Changing a nanobody one residue at a time against a UPF0102 protein

The surface this nanobody covers is made of one side of a helix, the strands beside it and their connecting loops, with hydrophobic and charged side chains lying close together. It belongs to the UPF0102 protein SAMN06298214_1914 from Bacteroidales, and the sequence used here may be a single domain of that protein. All structures and binding effects below are computed rather than measured, so they could be mistaken.

Target sequence: MRTDRATVGRKGEEEASSYLARLGHRILARNWRNGHLELDIITLLGNELHIVEVKSRVAPVMAEPEQNVRRDKQRRMVAAANAFLRSADRKGLPADLEIIFDVMSVVFFGTGADFEIEYYPNAFIPLYA

Starting nanobody: QVQLVESGGGLVQPGGSLRLSCVDSRSLISKATMNWYRQAPGKERELVAALYPNGGTRYADSVKGRFTISRDNAKNTVYLQMRDLKPEDTAVYYCNLIDPRRSDDDPWGQGTQVTVSS

A model of the two together, with the target as the first chain:
């Protein structure tokens, strides 16, 4: 696989989306944007709306634990989720949604298509400041 | 081909307990999402419990507080501990593995019958 960031990111989101679908999620949107606000993957599982952040990387990985989302990113994700809920894309979804913030790590090995996913549902609970 | 083998089903009275087991010959349990599904006659297969690699769990509302999913990586086994069983829990129970390294082969077991009857 090519190692440039755009290619790795795109491939990671593809594998993440497929994995979520295999887990029973209905994919509502990928790369959702509203102004400066962005969300990687939005899914529905029962009455749960999952906001999934995808972290794509090429081995070897020497960084901190994959499941952490920095507080400033958490705030942007919450803002984006609220914008989604106010948008036309909210139409037709269950009235009693529970909003869940997930992290998915996709690590690619070598230049081939080999990868490994680690999925962290409910990775953080937003804190009000 | 990966084989998942369920066991531990049987006939039990209402209020009773059973522990189902699912053994994975490929030793993928520690890395995979493991699911228990059930299917009653004439109904669609439904998710009962899921266990994610990081230890997170998800349960169907009908079984919350009564069923517990767990794994023992050393034995390559996933368990479904069922307590306070009810007639509506009667079904064939299946385990299923979602492989985090592949997108085209999510194996299922052959199922184990659970019957709750007075």
């Amino acid at each position: 696989m090519r190692t440039d960031r755009a290619t790795v990111g795109r491939k990671g989101e593809e594998e993440a989306s497929s994995y979520l679908a295999r887990l029973g999620h209905r994919i509502l949107a990928r790369n959702w944007r509203n102004g400066h606000l962005e969300l990687d993957i939005i899914t529905l599982l029962g009455n749960e709306l999952h906001i999934v952040e995808v972290k794509s990387r090429v081995a070897p990985v020497m960084a901190e634990p994959e499941q952490n989302v920095r507080r400033d990113k958490q705030r942007r994700m919450v803002a984006a989720a609220n914008a989604f809920l106010r948008s036309a894309d909210r139409k037709g979804l269950p009235a009693d949604l529970e909003i869940i913030f997930d992290v998915m790590s996709v690590v690619f090995f070598g230049t081939g298509a080999d990868f490994e996913i680690e999925y962290y549902p409910n990775a953080f609970i937003p804190l009000y400041a | 081909q990966v084989q998942l083998v369920e066991s531990g089903g049987g006939l039990v009275q209402p209020g009773g307990s059973l522990r189902l087991s699912c053994v994975d010959s490929r030793s993928l349990i520690s890395k995979a999402t493991m699911n228990w599904y059930r299917q009653a006659p004439g109904k669609e297969r439904e998710l009962v419990a899921a266990l994610y690699p990081n230890g997170g769990t998800r349960y169907a509302d009908s079984v919350k507080g009564r069923f517990t999913i767990s794994r023992d990586n050393a034995k390559n086994t996933v368990y479904l501990q069922m307590r306070d069983l009810k007639p509506e829990d009667t079904a064939v129970y299946y385990c299923n593995l979602i492989d985090p390294r592949r997108s085209d082969d999510d194996p299922w077991g052959q199922g184990t019958q659970v019957t709750v009857s007075s």

Residues are numbered sequentially along each chain, not by an antibody scheme. Each mutant is made from, and compared with, the best design so far, called the parent.

1. Is D106N, in the binder's CDR3 loop, predicted to be a gain, a loss or neutral for binding? A loss. In the parent, Asp106 forms a salt bridge with Arg22 on the target's helix, whereas the mutant has no reliable docked position. Asparagine has nearly the shape of aspartate but no charge, which suggests that the charge is what counts here.

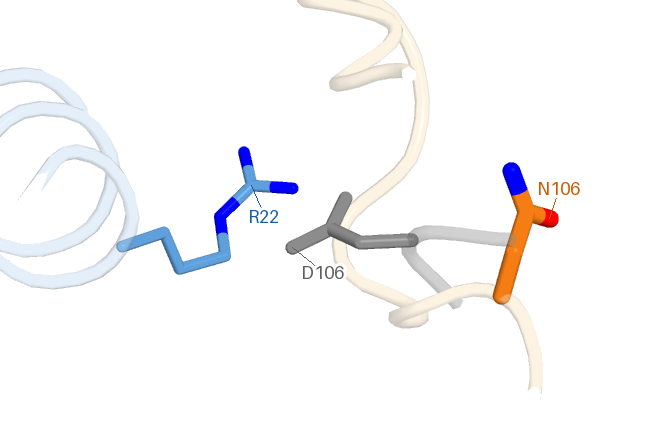
D106N is shown beside the target's Arg22, with the old side chain in gray, the new one in orange and target residues in blue. Each close-up shows one of several predicted models, with close polar atoms joined by dashes; only those that persist from model to model count as bonds in the text.

2. Does S103E, also in CDR3, reduce predicted binding? Yes, it does. The binder's Ser103 only grazes the target's Glu15, Ser18 and Arg22, yet with glutamate there the complex cannot be modelled with confidence. A longer, negative side chain might crowd the helix or be repelled by Glu15, despite the positive arginine nearby.

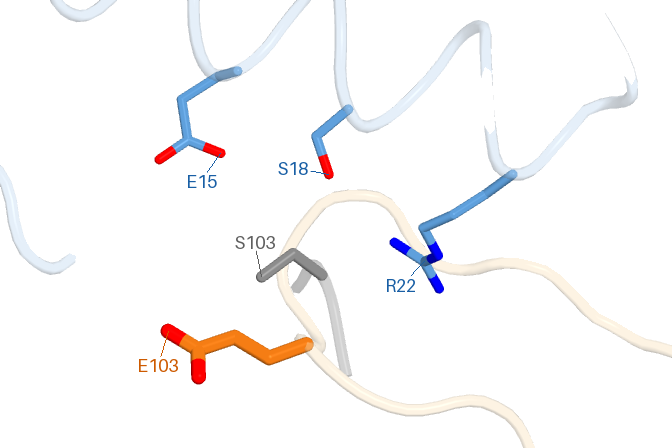
S103E is shown with the target's Glu15, Ser18 and Arg22.

3. Is the CDR3 mutant R101N worth synthesizing for tighter binding? No, it is expected to bind worse. The binder's Arg101 lies against Glu116 on a target strand, and the mutant finds no convincing fit. Asparagine is shorter and neutral, so it probably gives up both the reach and the positive charge that suit an acidic neighbor.

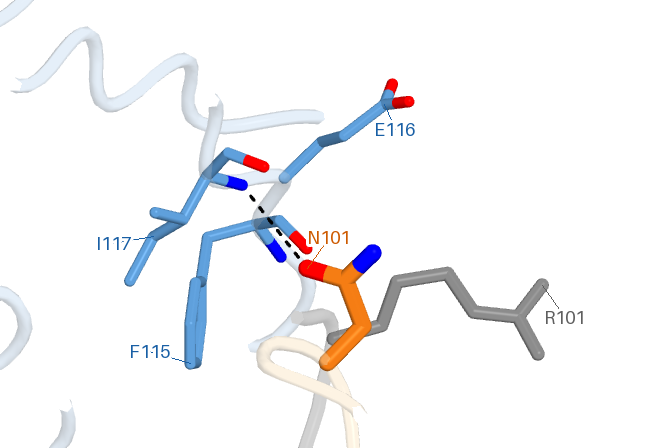
R101N is shown with the target's Phe115, Glu116 and Ile117.

4. A quick check on P100Y in CDR3: gain, loss or wash? A predicted loss. The binder's Pro100 rests on the target's Ile117, and their backbones share a hydrogen bond. With tyrosine, the docking becomes uncertain. Proline's ring restricts the backbone, so replacing it may loosen the loop shape that lines up this bond.

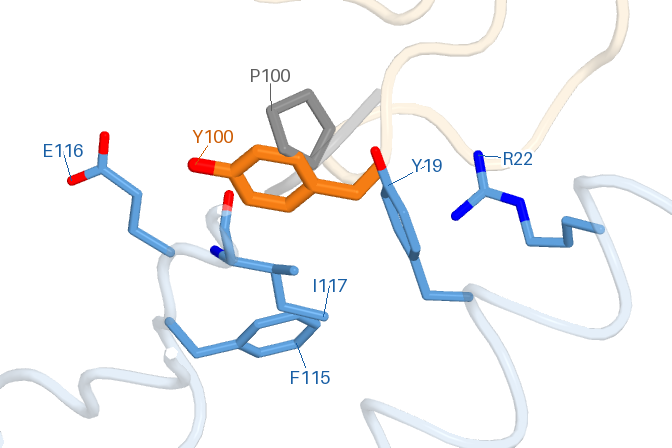
P100Y is shown with the target's Tyr19, Arg22, Phe115, Glu116 and Ile117.

5. Would you call Y52R, in CDR2, a gain, a loss or neutral? The prediction is a loss. The binder's Tyr52 sits against the target's Tyr119 and Pro121, while the arginine mutant cannot be placed with any assurance. Aromatic and proline rings make good partners for a flat side chain, and a flexible, charged one is likely a poor substitute.

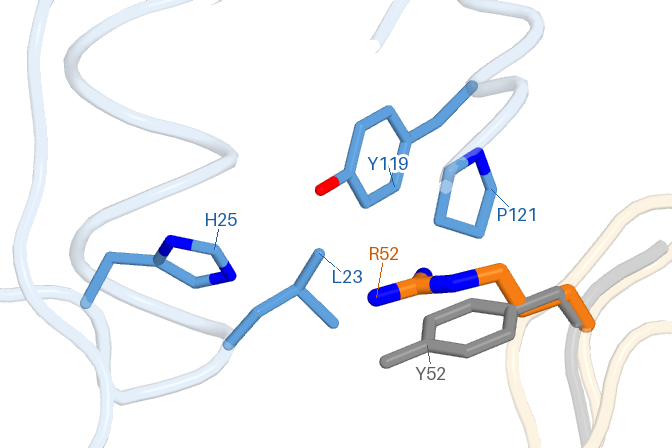
Y52R, laid onto the parent's pose, is shown with the target's Leu23, His25, Tyr119 and Pro121.

6. Does R102E in CDR3 weaken binding in the model? Yes, it weakens it. The binder's Arg102 hydrogen bonds to the target's Arg22 through its backbone, and the mutant has no dependable binding position. Glutamate could offer the same backbone atoms, so this contact does not explain the result. Reversing the charge might unsettle a loop already rich in aspartates.

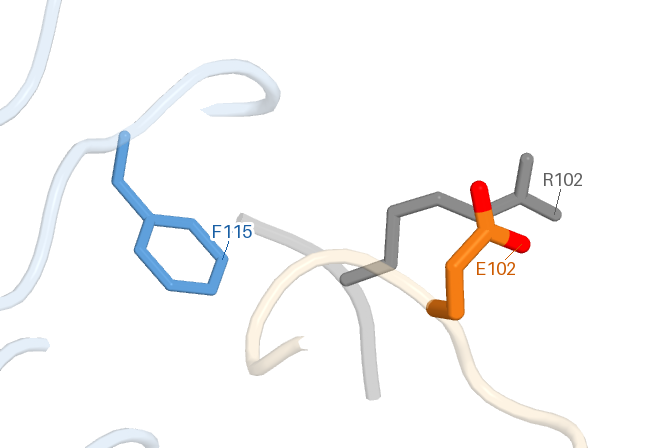
R102E is shown with the target's Phe115.

7. If the goal is tighter binding, is P100M worth making? No, its predicted binding is worse. Methionine is hydrophobic and flexible enough that it might take over from the binder's Pro100 against the target's Ile117, but no trustworthy complex emerges. Like tyrosine, it lacks the ring that ties down the backbone, so hydrophobic character alone seems insufficient.

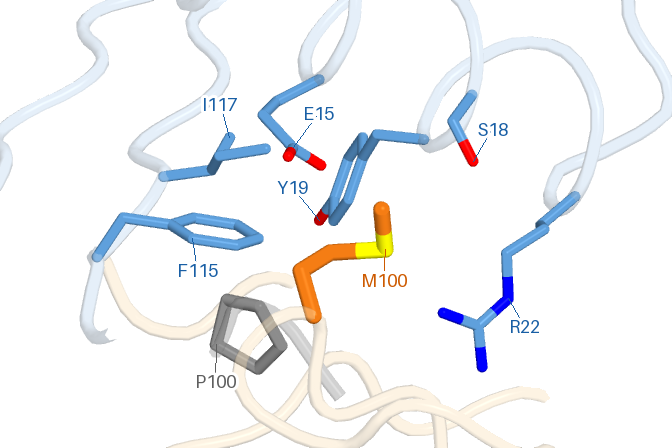
P100M is shown with the target's Glu15, Ser18, Tyr19, Arg22, Phe115 and Ile117.

8. Gain, loss or wash for I98V in CDR3? A predicted gain, and this mutant becomes the parent. The binder's Val98 touches the same helix residues of the target as Ile98 did: Tyr19, Arg22 and Leu23. Elsewhere, the binder's framework residue Leu47 comes into contact with the target's Leu45. Valine keeps the branched, nonpolar shape with one carbon fewer, which may let the nanobody settle closer.

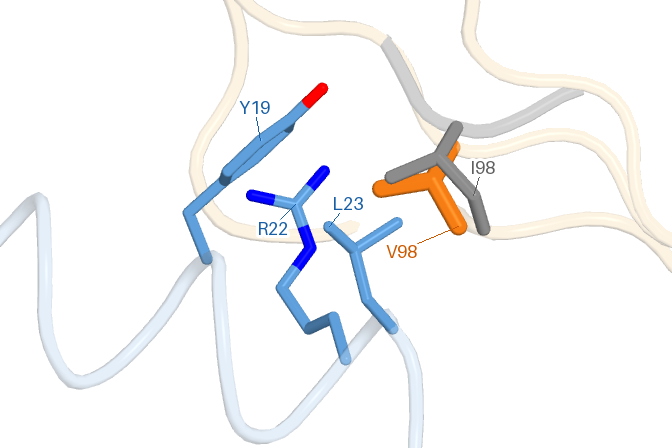
I98V is shown with the target's Tyr19, Arg22 and Leu23.

9. Does R58Y in CDR2 count as a gain, a loss or neutral? It is computed to be a gain, and joins I98V in the parent. The binder's Arg58 touched the target's Leu45, hydrogen bonded to its backbone and formed a salt bridge with the target's Glu48. Tyr58 gives up those polar links and lies against both residues, so a broad ring may suit this patch better than a charge does. Other contacts shift too. The binder's Asp106 loses its salt bridge to the target's Arg22, which now meets the binder's Asp104 backbone and Asp105. The binder's Asp61 also ends up near the target's Asp96, a pairing of like charges.

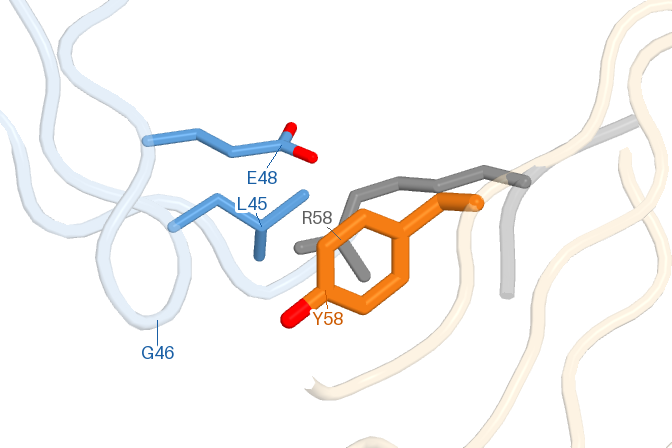
R58Y is shown with the target's Leu45, Gly46 and Glu48.

10. Is G56A, in CDR2, expected to reduce binding? Yes, and by a lot. The binder's Gly56 has no lasting contact with the target, yet the alanine mutant cannot be docked reliably. The contacts offer no explanation. Glycine can adopt backbone angles that strain other residues, and the loop may need them to position the binder's Tyr52 and Tyr58.

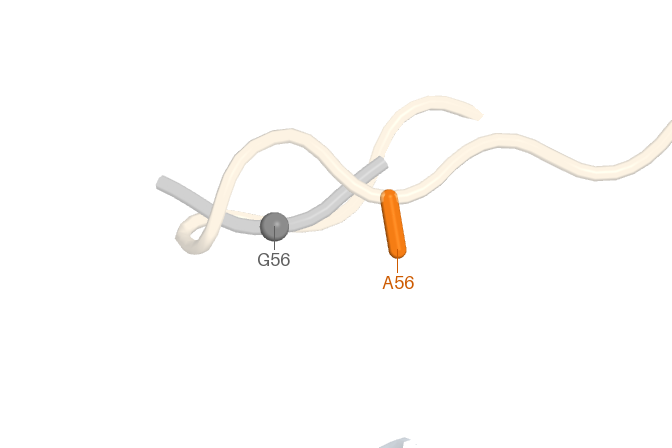
G56A is shown with no target residue close enough to be drawn.

11. Would P100G be worth synthesizing as a tighter binder? No, it is predicted to bind far worse. In this parent, the binder's Pro100 nestles against the target's Tyr19 as well as Ile117 and keeps its backbone hydrogen bond to Ile117. The mutant has no well-defined fit. Glycine removes the nonpolar ring and frees the backbone, probably costing both packing and loop shape.

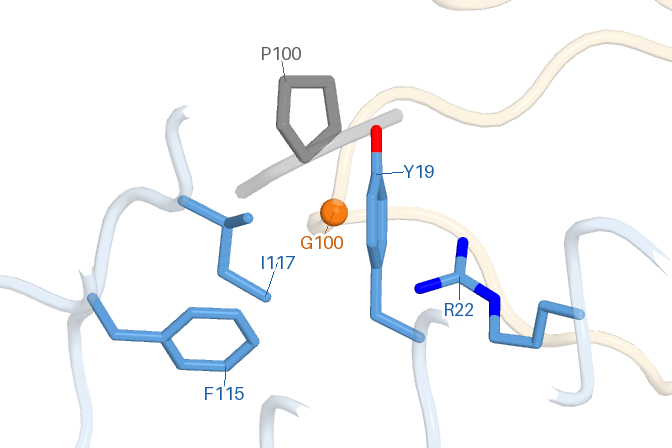
P100G, laid onto the parent's pose, is shown with the target's Tyr19, Arg22, Phe115 and Ile117.

12. What about P100F: gain, loss or wash? A large predicted loss. Phenylalanine offers ample nonpolar surface for the target's Tyr19 and Ile117, but the model finds no convincing complex to replace the one with the binder's Pro100. Since larger and smaller replacements both fare badly, proline's particular shape and rigidity are the likeliest requirement.

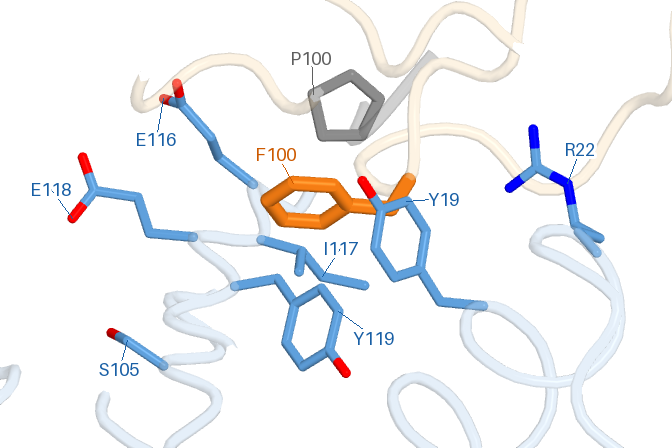
P100F, laid onto the parent's pose, is shown with target residues including Tyr19, Arg22, Glu116, Ile117 and Tyr119.

13. Is K31R, in CDR1, a gain, a loss or neutral? A predicted gain, and it is carried forward with I98V and R58Y. The binder's Lys31 formed a salt bridge with the target's Glu116 in the starting design, but it has no persistent contact in the parent, and neither does Arg31 in the mutant. The differences appear at the target's Arg22, which regains its salt bridge with the binder's Asp106 and loses its contacts with Asp104 and Asp105. The benefit seems indirect, and the contacts do not show how it arises.

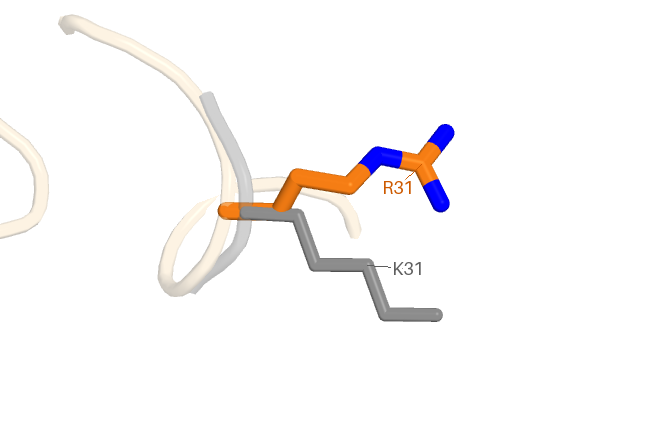
K31R is shown with no target residue near enough to appear.

14. With Arg31 now in the binder, does P100G reduce predicted binding? Yes, sharply. The binder's Pro100 still sits against the target's Tyr19 and Ile117, with its backbone bonded to the latter, and glycine again leaves the docking unresolved. The CDR1 change apparently does nothing to relieve the need for proline.

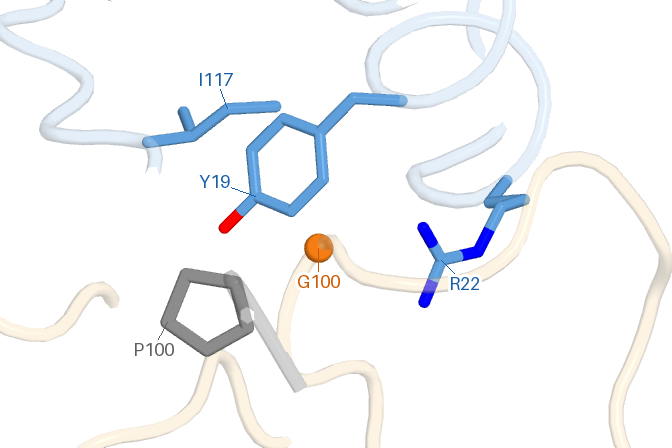
P100G, laid onto the parent's pose, is shown with the target's Tyr19, Arg22 and Ile117.

15. Is D106R worth making in the hope of tighter binding? No, it is expected to bind much worse. The binder's Asp106 pairs with the target's Arg22 in the parent, while the mutant yields no reliable complex. The change removes the negative partner and puts a positive charge in its place, which would tend to repel Arg22.

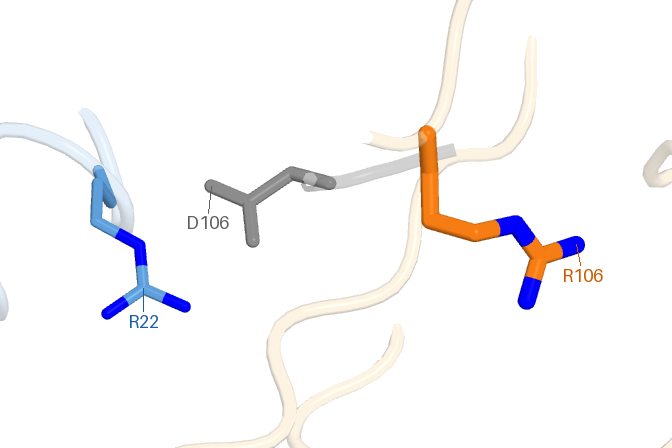
D106R, laid onto the parent's pose, is shown with the target's Arg22.

16. Gain, loss or wash for D106F? A large loss, by prediction. The salt bridge from the binder's Asp106 to the target's Arg22 is no longer possible, and the mutant's placement is uncertain. An aromatic ring can stack against arginine, but here it does not appear to make up for the missing charge.

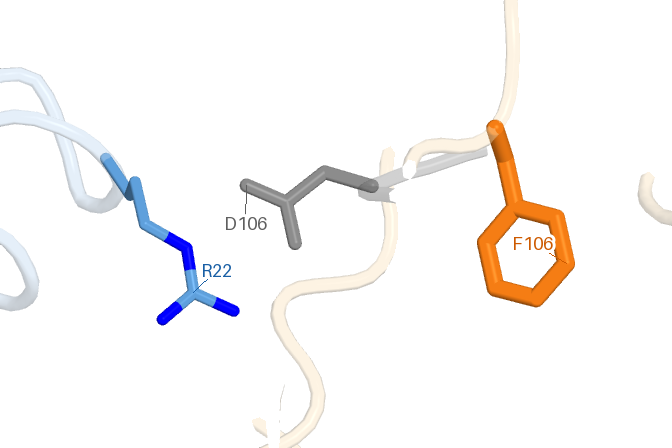
D106F, laid onto the parent's pose, is shown with the target's Arg22.

17. How would you class D106Q: gain, loss or neutral? It is a large computed loss. Glutamine at the binder's position 106 could hydrogen bond to the target's Arg22 but cannot form aspartate's salt bridge, and no credible fit results. Every replacement tried here removes the negative charge, making that the simplest shared explanation. Still, R58Y was favored while this bridge lapsed, so the charge may matter beyond that one pairing.

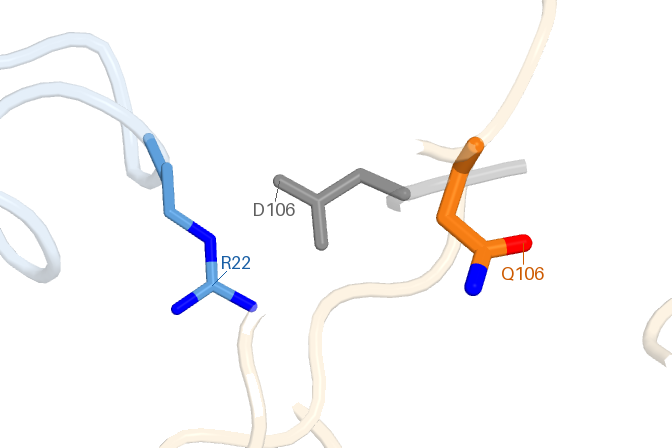
D106Q, laid onto the parent's pose, is shown with the target's Arg22.

The best design overall is mutant 13, which carries K31R, R58Y and I98V. It is predicted to bind far better than the starting nanobody, although confidence in its modelled interface is only moderate.

Final nanobody: QVQLVESGGGLVQPGGSLRLSCVDSRSLISRATMNWYRQAPGKERELVAALYPNGGTYYADSVKGRFTISRDNAKNTVYLQMRDLKPEDTAVYYCNLVDPRRSDDDPWGQGTQVTVSS

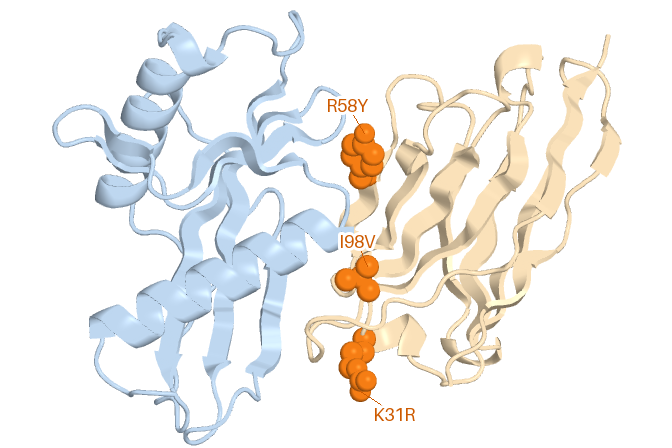
The whole final complex is shown with the target in pale blue, the binder in pale orange and the side chains that differ from the start as orange spheres.

What does this target want from a binder? The predictions favor a CDR3 that spans the helix and the neighboring strand. On the helix side, they favor a compact, branched Val98 against the target's Tyr19, Arg22 and Leu23, with the binder's Thr33 also touching Leu23. The target's Arg22 is served by a negative Asp106 and by the binder's backbone at Asp99 and Arg102. On the strand side, they favor a rigid Pro100 at the target's Ile117, a long, positive Arg101 forming a salt bridge with its Glu116, and a small Ser103 beside its Phe115.

In CDR2, the predictions favor aromatic rings: Tyr52 on the target's Tyr119 and Pro121, and Tyr58 on its Leu45 and Glu48. The binder's framework adds Leu47 against the target's Leu45 and a hydrogen bond from Asp61 to the target's Asn47, though the nearness of Asp61 to the target's Asp96 is an untested liability. Gly56 and Arg31 are preferred in the binder even without steady target contacts. The binder changes that the predictions argue against are replacing Pro100 or Gly56, removing the negative charge at 106, shortening Arg101 to asparagine, putting glutamate at 102 or 103, and trading the ring at 52 for arginine.